Target, the NUDIX-family ADP-ribose pyrophosphatase YjhB from Alphaproteobacteria: MAGFADSHLGRLRAVVGSRMLLVPGARLVIEDPATGRILLQERSDFALWGLPGGSAEEGEGLEQVAIREALEETGLAVADLEPFGFGCDPAYETITFPNGDRCQFFVMMFRTRSFTEVPVLDSQGESLRLDWFAPDDLPAMLPNMARSVEAYRRFLATGAFQMI

Starting design, a 72-residue minibinder: RRRRRDLTIAAQLAKLAAMQEEFVKAYQRLKKALEGGDDGDEAIEHFYREFIRLNRRLIQNEDEIIEENEQQ

Folding the sequences together gives this model.
Amino acid sequence: MAGFADSHLGRLRAVVGSRMLLVPGARLVIEDPATGRILLQERSDFALWGLPGGSAEEGEGLEQVAIREALEETGLAVADLEPFGFGCDPAYETITFPNGDRCQFFVMMFRTRSFTEVPVLDSQGESLRLDWFAPDDLPAMLPNMARSVEAYRRFLATGAFQMI
Amino acid sequence: RRRRRDLTIAAQLAKLAAMQEEFVKAYQRLKKALEGGDDGDEAIEHFYREFIRLNRRLIQNEDEIIEENEQQ
């Protein structure tokens, strides 16, 4: 937990304990325009796949969160983010972590097709693997992350902003 | 002095709870707007700006909580 304890959320936890927190953040669909596949990461804490993303830090807007987390978690420098949905349904976005901490995430969902290849940063600390998947043929996902990919598929089909 | 510090942190936690309620209300307004009409682009832009503003205020309040606790 060394990195977590120094993070904004970890430092807040030192004061509030396991109390429910409503946590604003961002989640990002990185799509390869040539194939339509999306980048997923296998999370070390749950051994399930998810999207790049995380909670806001001091001074960040939600686009900046998504850009920072993409670089940290996948090594990609992303641009031209488009918001396609927002999610905070407590049935899917209220998480009790193994240590008893409770969060309800309020997540702006972005997509991008614009990225550059860069060296992978810090992938050993948070993710076990990175790989590209078709949105309709996903690996075993965290449920809230799967809902975001389903919302993305609806956005592609309808053009409508997704509320989940 | 510890008792006074605890009361200060309690007041800051109450502000945190109130600001978290503002997030829920902003979400509910957007949801209602989208359910009621075809012209969602303005409602989405308004929500995005409001949510960004609320997020910045929330993080600032949380930083104040952290700073108060870390000042021994």

The binder lays two helices across a largely hydrophobic surface. The target's strands supply L22, P24, F86, F106, M108 and F110, with loop residues F161 and M163 at one end. At the other end, a target helix presents H8, R11, L12 and V15 near an acidic loop containing E57, E58 and E60. Every structure and binding outcome here comes from computation, with nothing measured. Each round alters the running best, initially the starting design.

Round one is Q20I, and in this variant the predicted bond with the target is weaker than in the running best. Q20, on the binder's first helix, rests against the target's L22. Isoleucine might seem a natural partner for leucine, but the complex can no longer be modelled with confidence. The position may need glutamine's flexibility or polar tip, so Q20 stays.

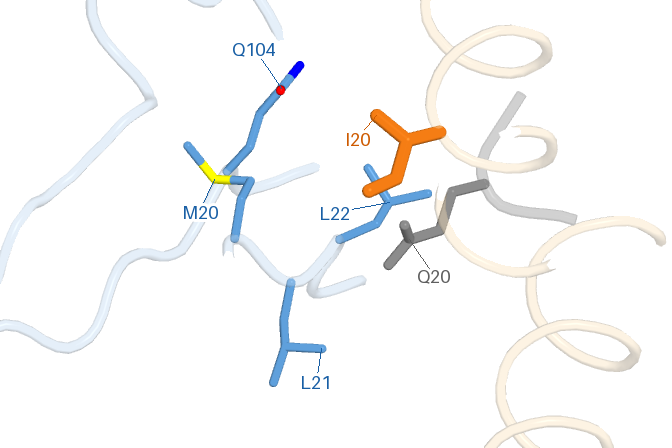
Q20I beside target residues M20, L21 and L22, with the old side chain gray, the new one orange and the target's residues blue. Each close-up shows one of several predicted models, with close polar atoms joined by dashes; only those that persist from model to model count as bonds in the text.

Round two is A17D/I59R, and computationally this binder compares very favorably with the running best. On the first helix, A17 has no lasting contact, whereas D17 forms a salt bridge with the target's R19. On the second, I59 lies against the target's H8, A56 and E58, and R59 hydrogen-bonds to the backbone of A56. The binder's Q20 also gains a hydrogen bond to the target's M20 backbone. Both new charges plausibly complement their surroundings, though the credit cannot be divided. Both are carried forward.

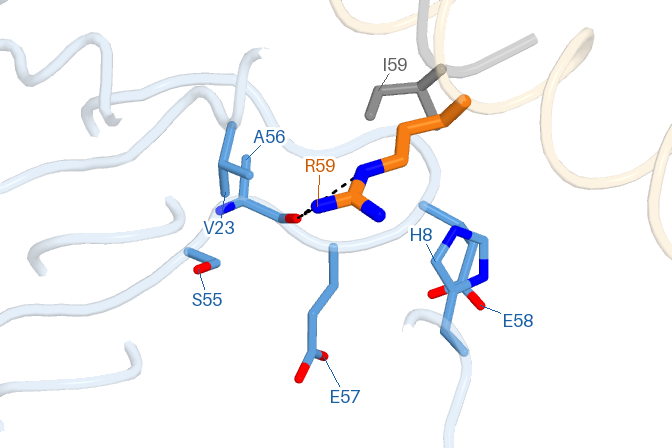
I59R with target residues H8, A56, E57 and E58.

Round three, E62Q, is flagged as a rise in predicted affinity. The binder's E62 hydrogen-bonds to the target's H8 and touches L12. Q62 rests against both, while its neighbor D63 gains a hydrogen bond to H8. Glutamine keeps the shape and drops the charge, which may ease repulsion near the target's acidic loop. The substitution is kept.

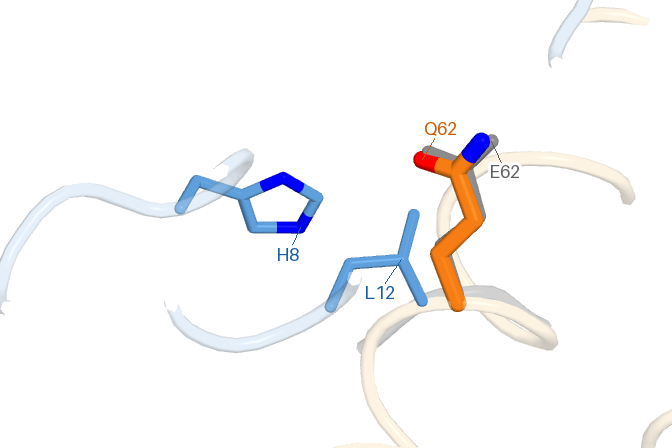
E62Q with target residues H8 and L12.

In round four, incorporating L16M/R56I is expected to reduce affinity. The binder's L16 only grazes the target's V16, R19 and L21, and methionine settles more fully against V16 and L21. Meanwhile, isoleucine gives up R56's light contact with the target's G59. Removing a positive charge beside the acidic loop could be the cost, but either substitution may be responsible. Neither is kept.

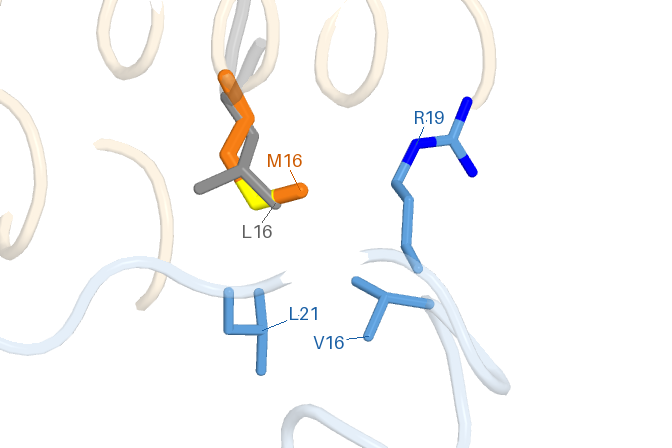
L16M with target residues V16, R19 and L21.

Looking at L13V/N55T in round five, the computed binding verdict is favorable. The binder's V13 still meets the target's R19 but lets go of V16, and T55 sits against the target's P24 as asparagine did. Nearby, the binder's I52 shifts from the target's G61 to L62. Threonine's methyl group may suit the proline ring, though these modest changes do not clearly explain the gain. Both join the running best.

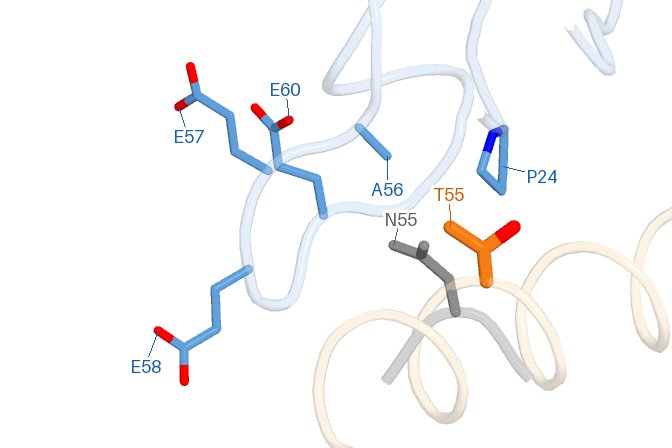
N55T with target residue P24 and the loop around A56 and E57.

Round six is I9L/I66L, whose predicted binding strength seems level with the running best. The binder's L9 leans more firmly on the target's V15, and L66 meets the same target residues as I66: H8, R11 and L12. Swapping these similar hydrophobic side chains appears to matter little, and the running best stands.

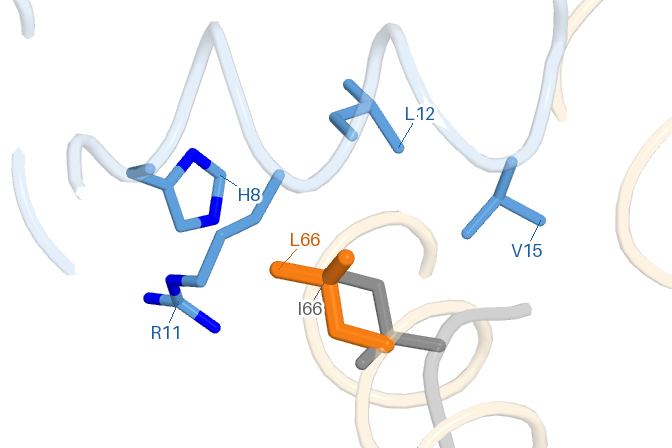
I66L with target residues H8, R11, L12 and V15.

In round seven's Y48L variant, the modelled bond with the target is weaker than in the running best. Y48, on the binder's second helix, spans the target's L62, M108 and F110. Leucine keeps M108 and finds P83 but loses the others, and the binder's I52 also leaves L62. A broad aromatic ring probably covers this patch better, so Y48 remains.

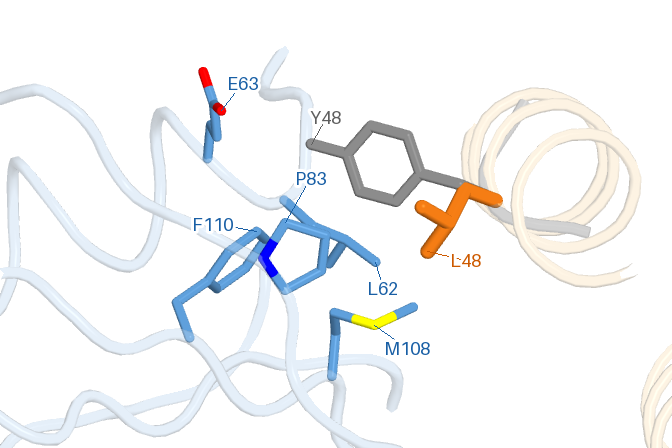
Y48L with target residues L62, P83, M108 and F110.

Round eight is T55V/I66D, and computationally this binder compares very unfavorably with the running best. No reliable bound arrangement emerges, so the new contacts are unknown. Valine removes a hydroxyl beside the target's P24, while aspartate puts a charge where isoleucine lay against the target's H8, R11 and L12. Since leucine was tolerated at 66, the charge is the likelier culprit, but it is not tested alone. Both are dropped.

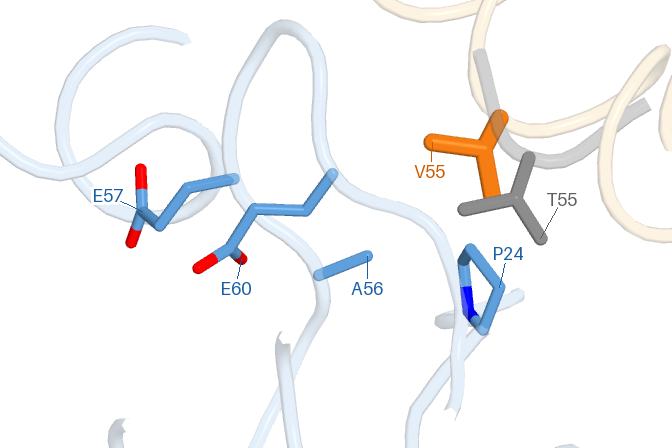
T55V with target residues P24, A56, E57 and E60.

Round nine, I52F/D63E, registers as about flat in predicted affinity. The binder's F52 touches the target's G61 in place of L62. E63 keeps aspartate's hydrogen bond to the target's H8, along with its uncomfortable closeness to the like-charged E58. The binder's Q62 gains a hydrogen bond to H8 as R59 loses one. These exchanges may cancel, and neither substitution is adopted.

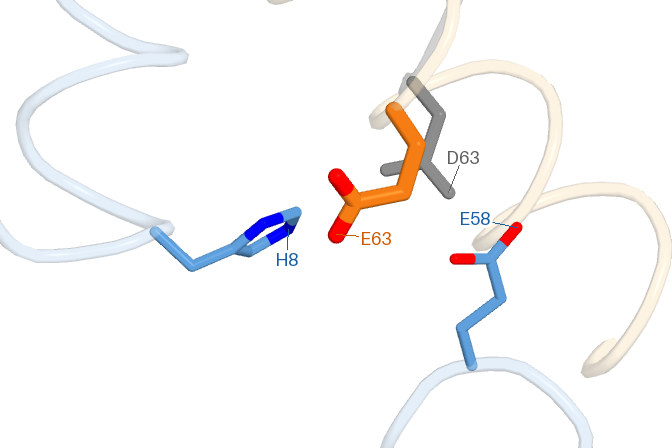
D63E with target residues H8 and E58.

In round ten, incorporating G40P is expected to leave affinity much the same. Neither glycine nor proline makes a lasting target contact from this spot early in the binder's second helix, where proline's rigidity is generally easier to accommodate. G40 stays.

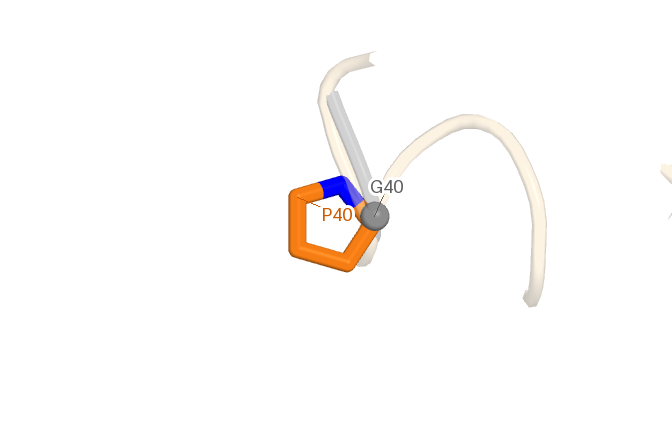
G40P, with no target residue near enough to be drawn.

Looking at L30I/D63E in round eleven, the computed verdict is neutral. Isoleucine loses the contact between the binder's L30 and the target's M163. E63 remains near the target's E58, this time without the hydrogen bond to H8. New contacts between the binder's first helix and the target's V15 and V16 may compensate. The running best is unchanged.

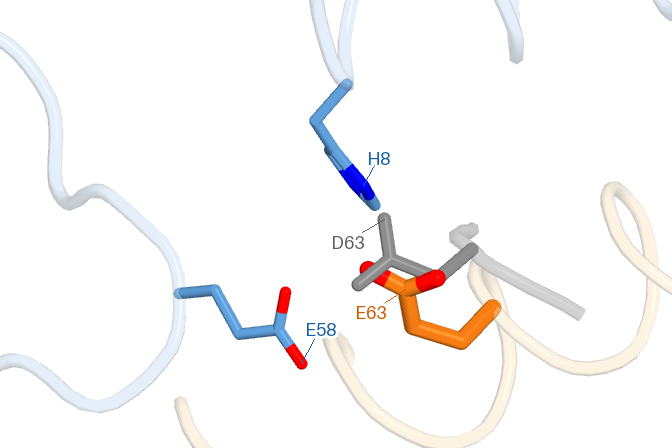
D63E with target residues H8 and E58.

Round twelve is F23W/K31M, whose predicted binding strength seems far lower than for the running best. On the binder's first helix, W23 keeps phenylalanine's contacts with the target's P24 and F106 and adds F86. M31 rests on the target's M163, which lysine only brushed. However, the binder's L58 loses the target's P24, and R59 loses E58. The bulky tryptophan may be wedging the second helix away, though K31M could contribute. Both are discarded.

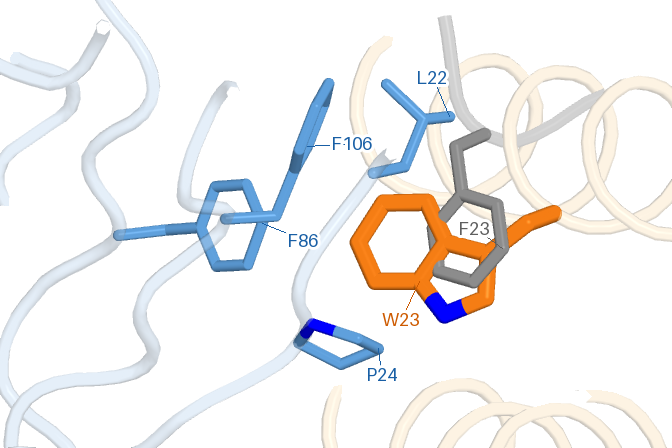
F23W with target residues L22, P24, F86 and F106.

In round thirteen's L30V/R56Y variant, the modelled bond with the target is much weaker than in the running best. The binder's V30 still reaches the target's M163. By now the binder's R56 hydrogen-bonds to the target's G59 backbone, which tyrosine merely skims, and the binder's F51 also loses the target's P24. Both replacements of R56 accompany a decline, suggesting that arginine suits this loop, although neither is isolated. The pair is not kept.

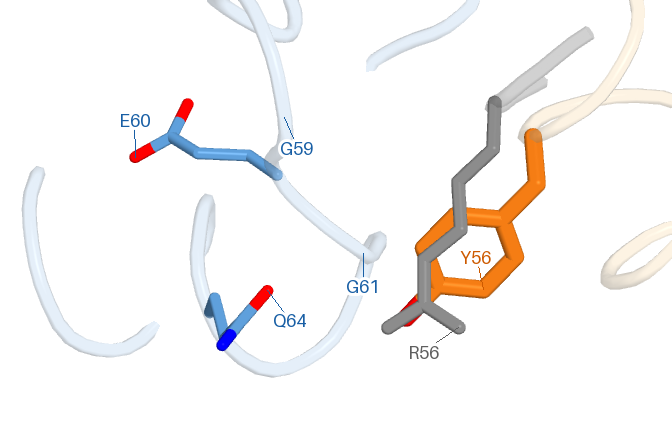
R56Y with target residues G59, E60, G61 and Q64.

Round fourteen is F47Y, and computationally this binder compares very unfavorably with the running best. F47, on the second helix, nestles against the target's F86 and M108. Tyrosine holds no lasting target contact, and the binder's I44 loses the target's F161. The added hydroxyl probably finds neither room nor a partner in this hydrophobic patch. F47 stays.

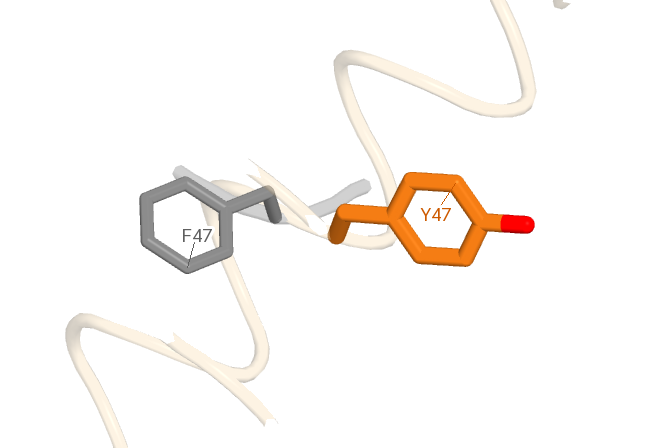
F47Y, with the old binder laid onto the new pose and no target residue near enough to be drawn.

Round fifteen, F23L/N69W, is flagged as a rise in predicted affinity. The binder's L23 keeps the target's F106 and trades P24 for L22, while its neighbor V24 now reaches F106 too. Near the end of the second helix, W69 offers the target's V15 a larger nonpolar face than asparagine did. A smaller residue at 23 may let the helix settle, consistent with round twelve, but either substitution could drive the gain. Both are carried forward.

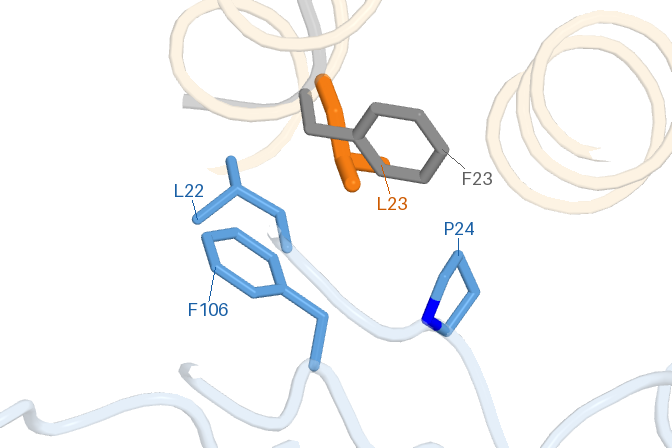
F23L with target residues L22, P24 and F106.

In round sixteen, incorporating L16M/G36D is expected to reduce affinity. The binder's M16 presses on the target's R19 and L21, which leucine only grazed, and position 36 stays clear of the target either way. The binder's D17 loses its packing against the target's R19, L23 loses F106, and R56 loses its hydrogen bond to G59. L16M features in two declines and may nudge the binder out of place, though G36D could disturb the end of the first helix. Neither is kept.

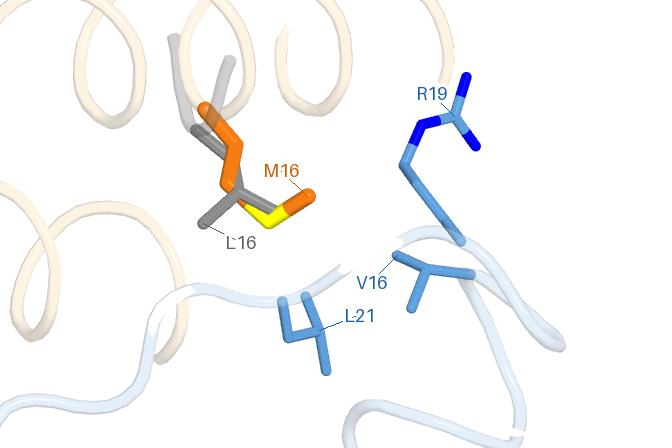
L16M with target residues V16, R19 and L21.

The best design overall is round fifteen's, carrying L13V/A17D/F23L/N55T/I59R/E62Q/N69W and predicted to bind far better than the start: RRRRRDLTIAAQVAKLDAMQEELVKAYQRLKKALEGGDDGDEAIEHFYREFIRLTRRLRQNQDEIIEEWEQQ

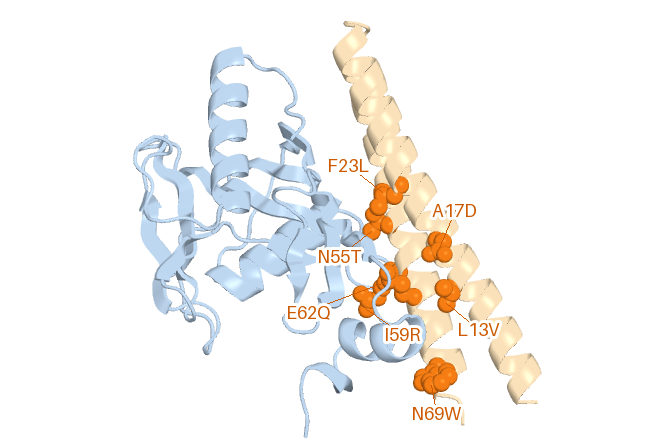
The whole final complex, with the target pale blue, the binder pale orange and side chains that differ from the start as orange spheres.

The predictions favor a closely fitted hydrophobic center, with the binder's Y27, F47, Y48 and F51 covering the target's F86, M108 and their neighbors. Position 47 prefers phenylalanine to tyrosine, and 48 prefers tyrosine to leucine. Paired substitutions suggest, less firmly, leucine at 23, threonine at 55, and nonpolar side chains at 66 and 69 against the target's helix.

Around that center, the predictions favor matched polar groups: Q20 toward the target's backbone, D17 opposite the target's R19, R56 and R59 along the acidic loop, and neutral Q62 beside the target's H8. They argue against isoleucine at 20 and, more tentatively, methionine at 16, tryptophan at 23, aspartate at 66 and replacing R56.